Computed binder mutants against the assembly factor BamE

The target is BamE, an outer membrane protein assembly factor from Pseudomonadota; the sequence used here may be one domain of it. BamE is a lipoprotein of the machinery that inserts barrel-shaped proteins into the bacterial outer membrane. The binder is a minibinder of 63 residues.

Target sequence: MSPRPLAFVAAMCALLAACAGYDGRGLKPGTSTAAEVTASMGEPAMRWREADGSQVLAFPRGPEGAHTFMVRIGADGRLQHIGNVLDERVFARIAAGDTQEKVLRLIGPPTPHWTAYFAARDELVWEWLYCDGGGQLARFDVLFDGTTQRVRSTLSRPDYRGPDGAVPPCGRIPSAP

Starting binder sequence: MLTFRTAEDFEGMSREELIERLREVQPEDYDPEEVAAETREDLIRNLRHRSQFEAPGFDFEAA

A model of the two together, with the target as the first chain:
């Protein structure tokens, strides 16, 4: 008979392994290879191949998570950096007139199914779920002109999906309808 | 400029099929009155934008 302690330990081990793949914990800058990055973190949503032979990989975790990890691999094929880009200091680098390509390069793809096109305004909205500086869930929107595909504006707003319309903490992401 | 990446043939769908597909991909913000007022062209545009990032594997070259 499998007692509850054994089943609990197996469940805890599975959760820890999932966390390691989530943020690339255990990968070592200067040592880990691109193959080890993808084995740990999965298939990247996006890849940029730079002129110097380096590359950047995007690992979005939304809507189940509130992070997008950008991974830089040097021209020598070794990991240089892993970092979350869904951060208000990074968002501040997006300005009116910026291209879609620049936005993707800065913060990765938006949350699937949360993008929206509004024909009356000819406006495309990309939306990300992120964790604000206070540990609370928030959404970041980039609004594009639907014809030129240039940024019109950006905004951040609290994620009012908690009980009684409260803002959930980053560790308690509600299930989306 | 990004190229749409979807395997679905929205141009071959009826209006009813497009509306049902849209309901499936945007359950949180689906509004039947707004959808009913949209042209077929705008329904397709909406679906292409909403579907663009569902699959991984975008690969960009340096400019």
């Amino acid at each position: 008979m499998s007692p509850r302690p054994l089943a609990f330990v197996a469940a805890m081990c599975a959760l820890l392994a999932a966390c390691a793949g989530y943020d690339g914990r255990g990968l070592k800058p200067g040592t880990s290879t691109a193959a080890e990055v993808t084995a740990s973190m999965g298939e990247p949503a996006m890849r940029w191949r730079e002129a110097d032979g380096s590359q950047v990989l995007a690992f979005p975790r939304g809507p189940e998570g509130a992070h997008t990890f950008m991974v830089r691999i040097g021209a020598d094929g070794r990991l240089q950096h892993i970092g979350n880009v869904l951060d208000e200091r990074v968002f501040a680098r997006i300005a009116a007139g910026d291209t879609q390509e620049k936005v993707l390069r800065l913060i990765g793809p938006p949350t699937p199914h949360w993008t929206a096109y509004f024909a009356a305004r000819d406006e495309l909205v990309w939306e990300w779920l992120y964790c604000d500086g206070g540990g609370q869930l928030a959404r970041f929107d980039v609004l594009f002109d639907g014809t030129t595909q240039r940024v019109r504006s950006t905004l951040s707003r609290p994620d009012y999906r908690g009980p009684d319309g409260a803002v959930p903490p980053c560790g308690r992401i509600p299930s989306a309808p | 400029m990004l190229t749409f990446r979807t395997a679905e043939d929205f141009e071959g769908m009826s209006r009813e099929e497009l509306i049902e597909r849209l309901r499936e991909v945007q359950p949180e913000d689906y509004d039947p009155e707004e959808v009913a007022a949209e042209t077929r062209e705008d329904l397709i545009r909406n679906l292409r934008h909403r579907s663009q990032f569902e699959a991984p594997g975008f690969d960009f070259e340096a400019a």

Structures and outcomes alike are computed here: every statement about binding is a model's prediction, not an experimental finding.

The site on the target has three main parts. One is a strand from Ala45 to Glu50, which carries Met46, Trp48 and two arginines, Arg47 and Arg49. Another is a loop rich in proline, from Pro109 to Thr115, which includes His113 and Trp114 and leads into a strand with Ala116 and Tyr117. The third is a largely greasy area formed by Leu104 on a helix and Trp126 on a strand, with Gln100 and Glu101 close by. In the starting design, the binder's own short strand, residues 58 to 61, pairs with the target's 45 to 50 strand through backbone hydrogen bonds. Its third helix faces the 113 to 117 stretch, and the loop after that helix reaches the prolines and the greasy area. Each mutant below is built on the best design so far, and its mutations are carried forward only if it ranks higher than that design.

The first mutant joins two mutations, H49S on the binder's third helix and F60W on its strand. It ranks far lower than the starting design. Binder His49 had rested against target Tyr117 and Leu124, with its backbone hydrogen-bonded to Thr115. Binder Phe60 had covered target Met46 and Trp48, while its backbone paired with Arg47 and Arg49. The model finds no reliable placement for the mutant, so the new contacts cannot be read. Nor can the loss be assigned to either mutation. The starting design stays as the reference.

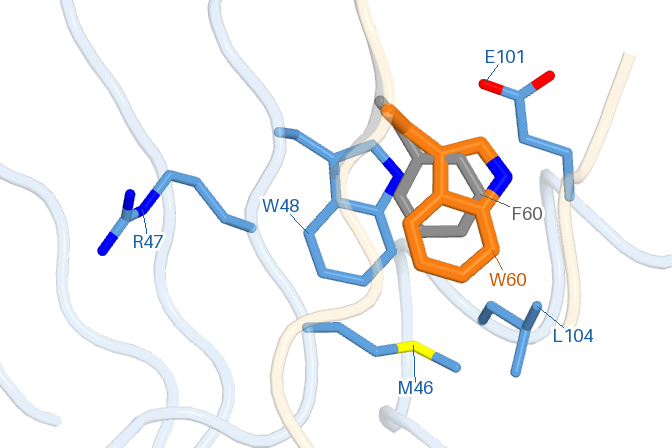
Close-up of F60W, with the old side chain in gray, the new one in orange and the target's Met46, Arg47, Trp48, Glu101 and Leu104 in blue. Throughout, dashed lines are the polar contacts of just the one model drawn; some don't hold up in repeat predictions, and the text doesn't count them.

The second mutant pairs R45K, on the third helix, with F60I, on the strand. It comes out behind in the prediction, by a plain margin. Binder Arg45 had hydrogen-bonded to target Tyr117 and lain against it, and Phe60 had the same role as before, over Met46 and Trp48. Again the predicted placement is too uncertain to show what replaces these contacts. Lysine keeps the positive charge and isoleucine stays greasy, but the two were changed together, so their separate effects remain unknown. Neither is kept.

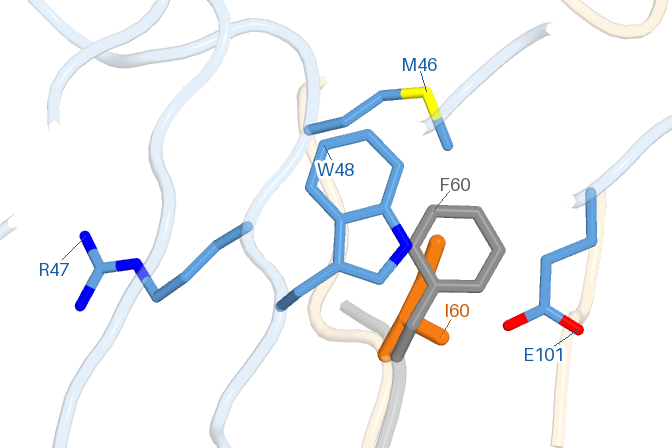
Close-up of F60I with the target's Met46, Arg47, Trp48 and Glu101.

The third mutant makes one change on the binder's strand, D59E. It ranks higher and becomes the best design so far. Asp59 had formed a salt bridge with target Arg49. Glu59 bridges both Arg49 and Arg47, and also rests against Arg47. The likely reason is reach: glutamate has the same negative charge as aspartate on a longer side chain. Elsewhere, the backbone of binder Arg50 gains hydrogen bonds to His113 and Thr115, while Leu2 loses its backbone bond to Glu101.

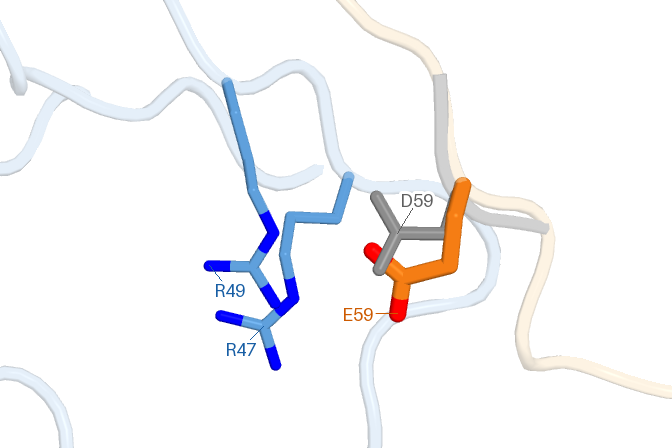
Close-up of D59E with the target's Arg47 and Arg49.

The next mutant combines E28D in a loop, R50H on the third helix and A62K near the end of the chain. Together they rank lower. Glu28 had formed a salt bridge with target Arg139 and touched Pro177; Asp28 loses the bridge and keeps only a slight touch on the proline. Arg50 had leaned on Thr115 and Ala116, and its side chain had bonded to the backbone of His113 and Thr115. His50 keeps those side-chain bonds, but gives up the leaning contacts and a backbone pairing with His113, and now sits against His113 instead. Lys62 holds the contacts Ala62 had, with Arg49 and Glu50. The lost salt bridge may contribute, but three changes at once cannot be separated. D59E remains the only mutation carried forward.

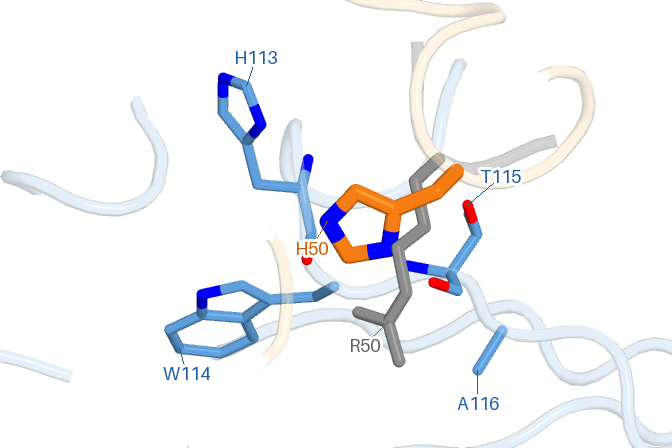
Close-up of R50H with the target's His113, Trp114, Thr115 and Ala116.

F53A is a single mutation in the loop after the third helix. It is predicted to be strongly deleterious. Binder Phe53 touches more of the target than most residues do, lying against Met46, Leu104, Pro109, Pro110 and Trp126. With alanine there, the model no longer settles on a dependable pose. The probable reason is size: alanine is too small to cover the greasy surface that the phenylalanine ring covered. Phe53 stays.

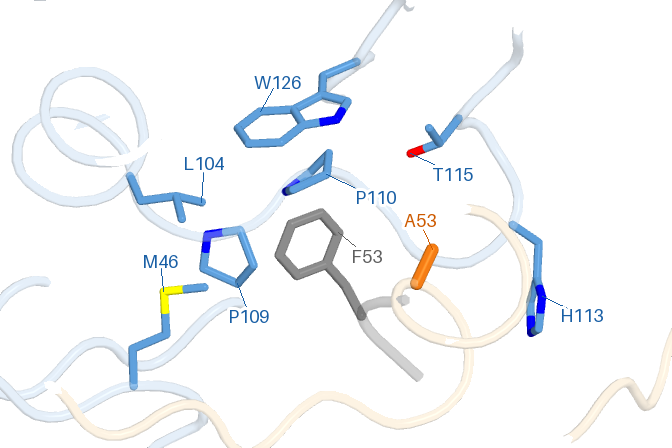
Close-up of F53A with the target's Met46, Leu104, Pro109, Pro110, His113, Thr115 and Trp126.

F53M tests the same position with a larger greasy side chain. This mutant also ranks far lower. The surroundings being replaced are the same, and again no trustworthy placement emerges. Methionine is greasy and fairly long but has no aromatic ring, so greasiness alone does not seem to be enough here. The best design so far is unchanged.

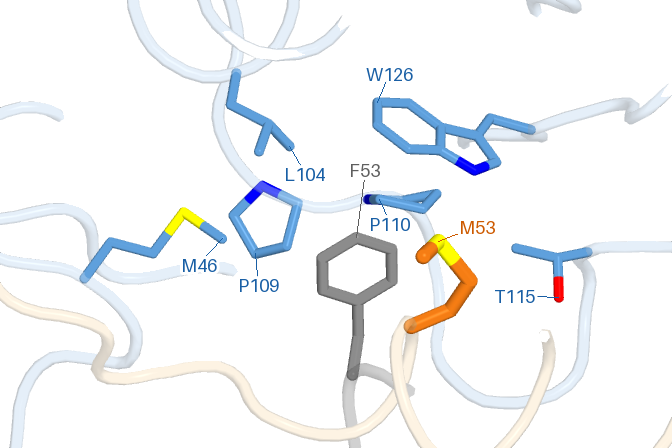
Close-up of F53M, laid onto the earlier design's pose, with the target's Met46, Leu104, Pro109, Pro110, Thr115 and Trp126.

A63Q changes the binder's final residue. It is predicted to be neutral. Ala63 had no lasting contact with the target, and Gln63 only brushes Glu50. A residue at the margin of the interface has little to lose, which probably explains the flat result. The mutation is not kept.

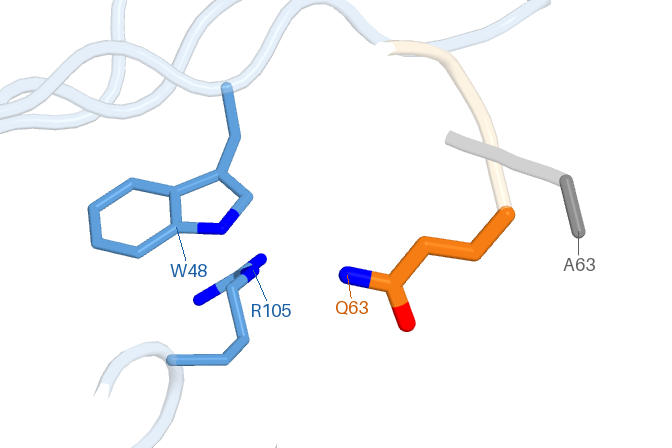
Close-up of A63Q with the target's Trp48 and Arg105.

E61D, at the end of the binder's strand, is the next mutation. It too ranks about level with the best design so far. Glu61 had rested against target Arg49, and Asp61 forms a salt bridge with that arginine. Both side chains are negative, so the swap keeps the charge that suits Arg49, and the new bridge brings no predicted gain. Glu61 stays for now.

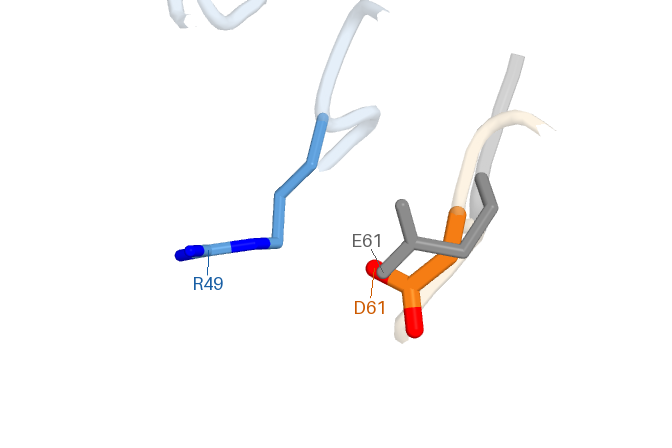
Close-up of E61D with the target's Arg49.

R50K returns to the third helix, this time as a single change. It comes out ahead in the prediction and is carried forward with D59E. Arg50 had bonded through its side chain to the backbone of target His113 and Thr115, and had leaned on Thr115 and Ala116. Lys50 keeps those side-chain bonds and the backbone pairing with His113, but gives up the leaning contacts and its own backbone bond to Thr115. His49 also loses its backbone bond to Thr115. On contacts alone this looks like a loss, so the listed contacts do not explain the improvement.

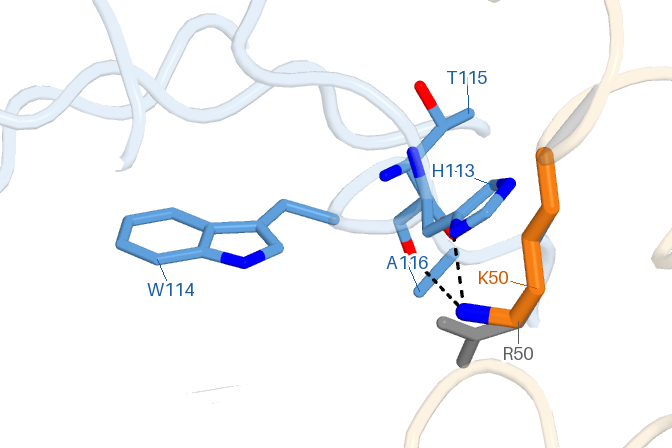
Close-up of R50K with the target's His113, Trp114, Thr115 and Ala116.

The following mutant carries H49N, K50R and E54L. It ranks far lower. Asn49 still rests on target Leu124 and adds hydrogen bonds to Trp126 and to the backbone of Ala116. Arg50 bonds to the backbone of Thr115 and leans on that residue, but loses the links to His113. Glu54 had hydrogen-bonded to His113; Leu54 cannot, and lies against Pro112 and His113 instead. Binder Val25 also loses its contact with His113. Much of the loss thus centers on His113, though the three mutations cannot be told apart here. None is kept.

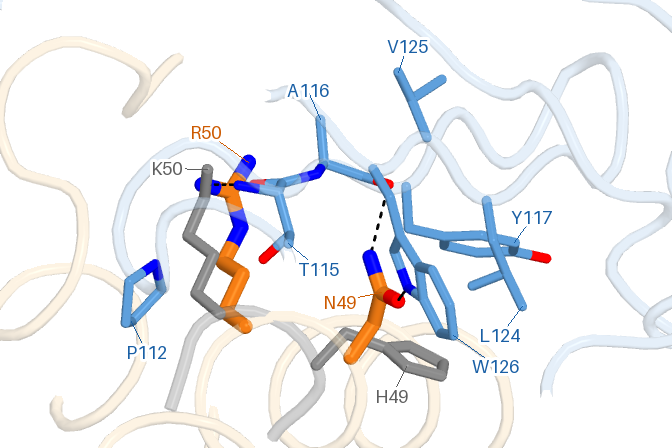
Close-up of K50R and H49N with the target's Pro112, Thr115, Ala116, Tyr117, Leu124, Val125 and Trp126.

F53M is now tried again, on the design that carries both D59E and R50K. It is predicted to be strongly deleterious in this setting as well. Phe53 had the same five neighbors as before, and once more the mutant has no pose that can be read with confidence. The need for an aromatic ring at this position therefore seems not to depend on which residue sits at position 50.

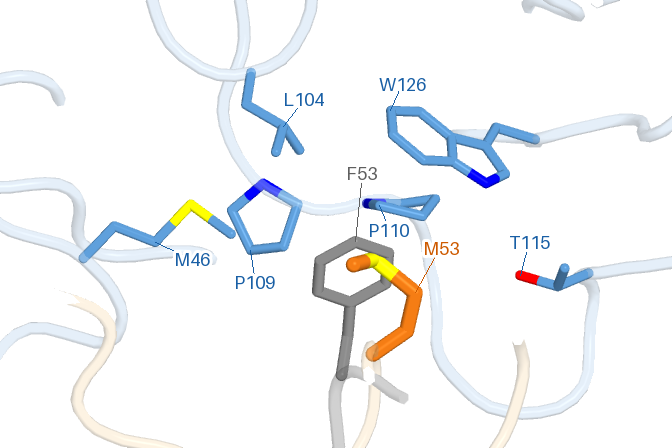
Close-up of F53M with the target's Met46, Leu104, Pro109, Pro110, Thr115 and Trp126.

The next mutant makes three changes: V25L at the first helix, Q26N in the loop beside it and F58W on the strand. Together they are predicted to be beneficial, and all three are carried forward. Val25 had touched target His113; Leu25 still does, and its backbone now hydrogen-bonds to that residue. Gln26 had leaned on Trp114, while the side chain of Asn26 bonds to the backbone of His113. Trp58 keeps the backbone pairing with Ala45 and Arg47 and still covers Met46. Nearby, Gly57 gains a backbone bond to Pro44. The added links to His113 may help, but the gain belongs to the group, not to any one member.

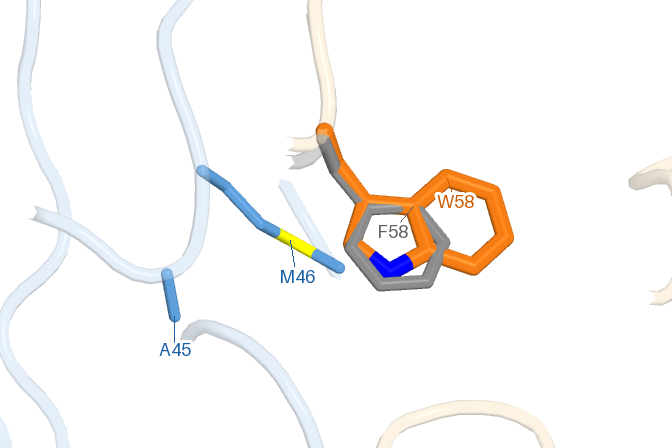
Close-up of F58W with the target's Ala45 and Met46.

L2A near the start of the chain, E38R in a loop and D42I on the third helix make up the next mutant. It ranks far lower. Leu2 had lain against target Gln100, Glu101, Leu104 and Trp126, and Asp42 had touched Ala119, while Glu38 had no steady contact. The mutant's placement is too uncertain to read. Trimming Leu2 to alanine removes greasy bulk and may be costly, but this mutant does not isolate it. The best design so far stays as it was.

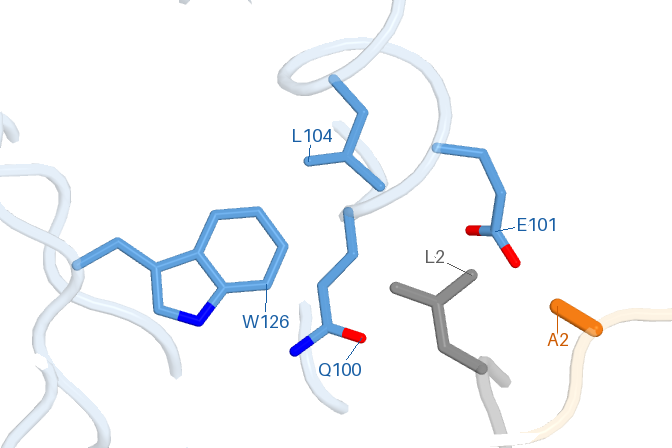
Close-up of L2A, laid onto the earlier design's pose, with the target's Gln100, Glu101, Leu104 and Trp126.

E34D, on the second helix, and E61D, on the strand, are tried together. The pair is predicted to be neutral. Residue 34 has no steady contact with the target in either form. Asp61 only grazes Arg49, where Glu61 had rested against it. Both swaps keep the negative charge, which fits the small effect. Neither is carried forward.

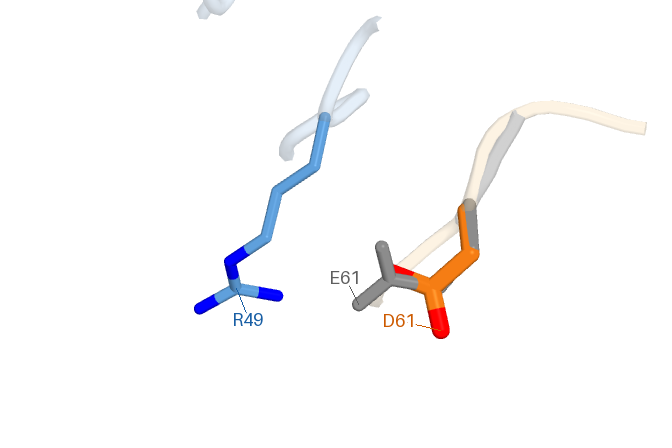
Close-up of E61D with the target's Arg49.

K50I is a single mutation on the third helix. It ranks lower. Lys50 had bonded through its side chain to the backbone of target Thr115, and Ile50 loses that bond while keeping the backbone pairing with His113 and the contact against it. Leu25 also loses its backbone bond to His113. The likely reason is polarity, since an isoleucine side chain cannot form hydrogen bonds. Lys50 stays.

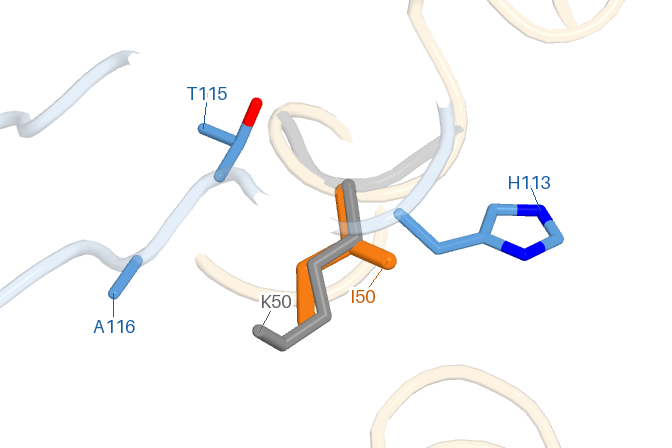
Close-up of K50I with the target's His113, Thr115 and Ala116.

L2I revisits the start of the chain with a single, milder change. It is predicted to be harmless, ranking about level. Leu2 had touched Gln100, Glu101, Leu104 and Trp126; Ile2 keeps only Glu101 and Leu104. The two side chains are equally greasy and similar in size, which may be why the narrower contact costs so little. Leu2 is retained.

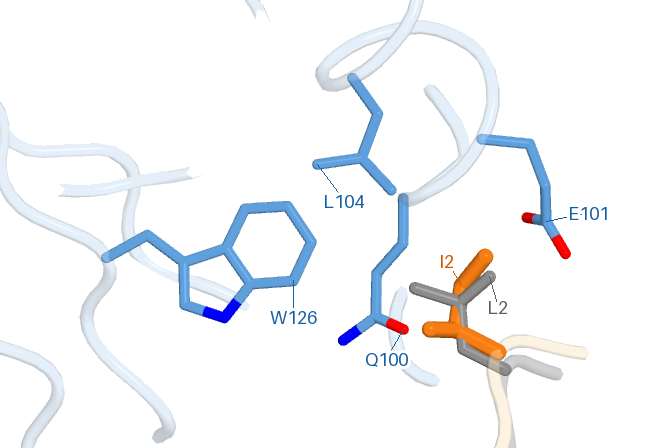
Close-up of L2I with the target's Gln100, Glu101, Leu104 and Trp126.

The next mutant joins D42V, on the third helix, with E61D, on the strand. It ranks higher, and both mutations are carried forward. Asp42 had touched only target Ala119, whereas Val42 rests against both Ala119 and Tyr117. Asp61 again just grazes Arg49, and His49 gains a contact with Thr115. Because E61D was neutral alone on an earlier design, the gain more likely comes from D42V, where a greasy side chain suits alanine and tyrosine better than a charged one. D42V has not been tested by itself, so this remains an inference.

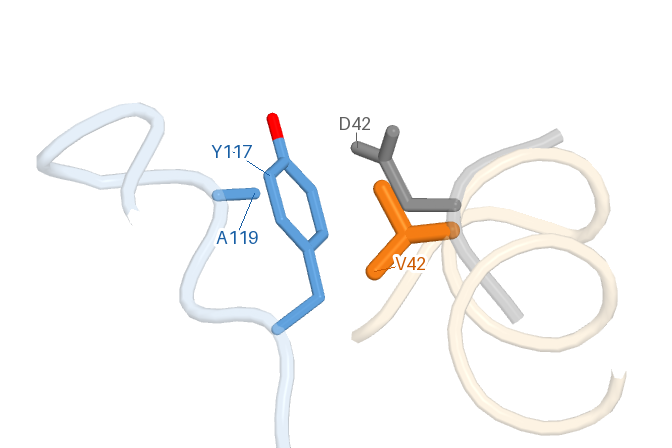
Close-up of D42V with the target's Tyr117 and Ala119.

E54Y changes one residue in the loop after the third helix. It is predicted to be strongly harmful. Glu54 had hydrogen-bonded to target His113 and rested against it; Tyr54 loses both contacts and lies on Pro112 instead. Phe53 gains a touch on Pro112, but Leu25 loses its hold on His113 and His49 its contact with Thr115. The larger aromatic side chain seems a poor substitute for a small charged one beside this histidine. Glu54 stays.

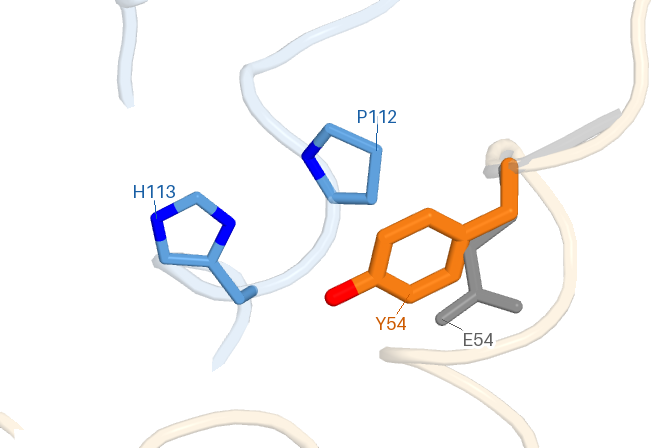
Close-up of E54Y with the target's Pro112 and His113.

Another mutant combines P27R in a loop, E59N on the strand and A62V near the chain's end. It comes out behind in the prediction. Arg27 gains a contact with target His113, and Val62 adds Trp48 and a backbone bond to Ala51. Against that, Asn59 loses both salt bridges, to Arg47 and Arg49, and just skims Arg47, while Leu25 and Asn26 lose their bonds to His113. Asparagine carries no charge, which probably hurts beside two arginines, although the three changes came as a set. None is kept.

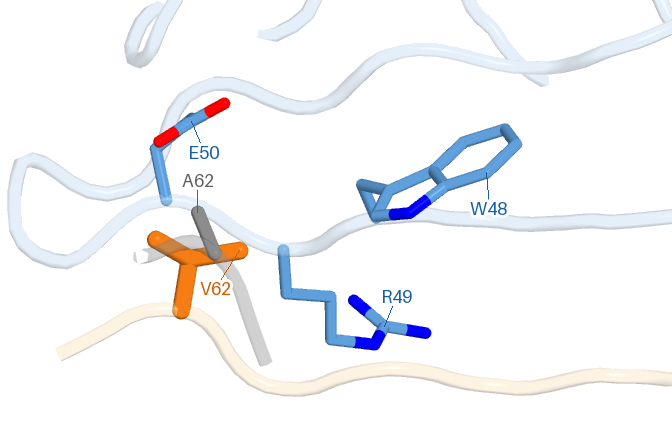
Close-up of A62V with the target's Trp48, Arg49 and Glu50.

The best design overall is therefore the one completed by D42V and E61D. Relative to the start it carries V25L, Q26N, D42V, R50K, F58W, D59E and E61D, and it is predicted to rank far higher.

Final binder sequence: MLTFRTAEDFEGMSREELIERLRELNPEDYDPEEVAAETREVLIRNLRHKSQFEAPGWEFDAA

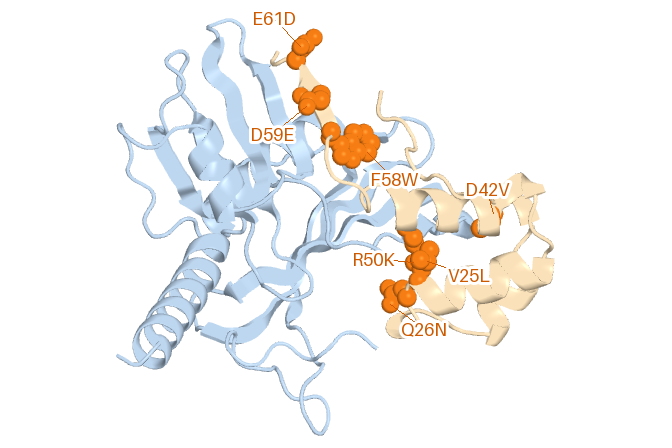
The whole final complex, with the target in pale blue, the binder in pale orange and the side chains that differ from the start as orange spheres.

Taken together, the predictions favor a binder that meets each part of this site with a different kind of side chain. The clearest demand is at binder position 53, among target Met46, Leu104, Pro109, Pro110 and Trp126. Phenylalanine is strongly preferred there, and both alanine and methionine are to be avoided. Position 54, beside His113, favors glutamate: tyrosine alone ranks far lower, and leucine appears only in a group that does the same.

Position 59 faces Arg47 and Arg49 and favors a negative charge, with glutamate ranking above aspartate. Uncharged asparagine was tried only within a losing group. Position 50, near His113 and Thr115, favors lysine. Arginine ranks below it and isoleucine costs a hydrogen bond, while histidine appeared only in a losing mixture.

Position 2 accepts leucine or isoleucine against Leu104 and Glu101; alanine is doubtful, having been tried only in a group that ranked far lower. At position 42, valine beside Tyr117 and Ala119 looks favorable, though it arrived together with E61D. Isoleucine there was never tested apart from L2A and E38R, so it remains open. Leucine at 25, asparagine at 26 and tryptophan at 58 are supported only as a set.

Arg45, His49 and Phe60 all make contacts worth keeping for now, since every mutant that changed them ranked lower, but always with other mutations present. Positions 61 and 63 appear tolerant of the swaps tried, so they offer little to gain. In short, the predictions favor an aromatic ring over the greasy area, negative charge facing the arginines, and polar partners kept around His113 and Thr115.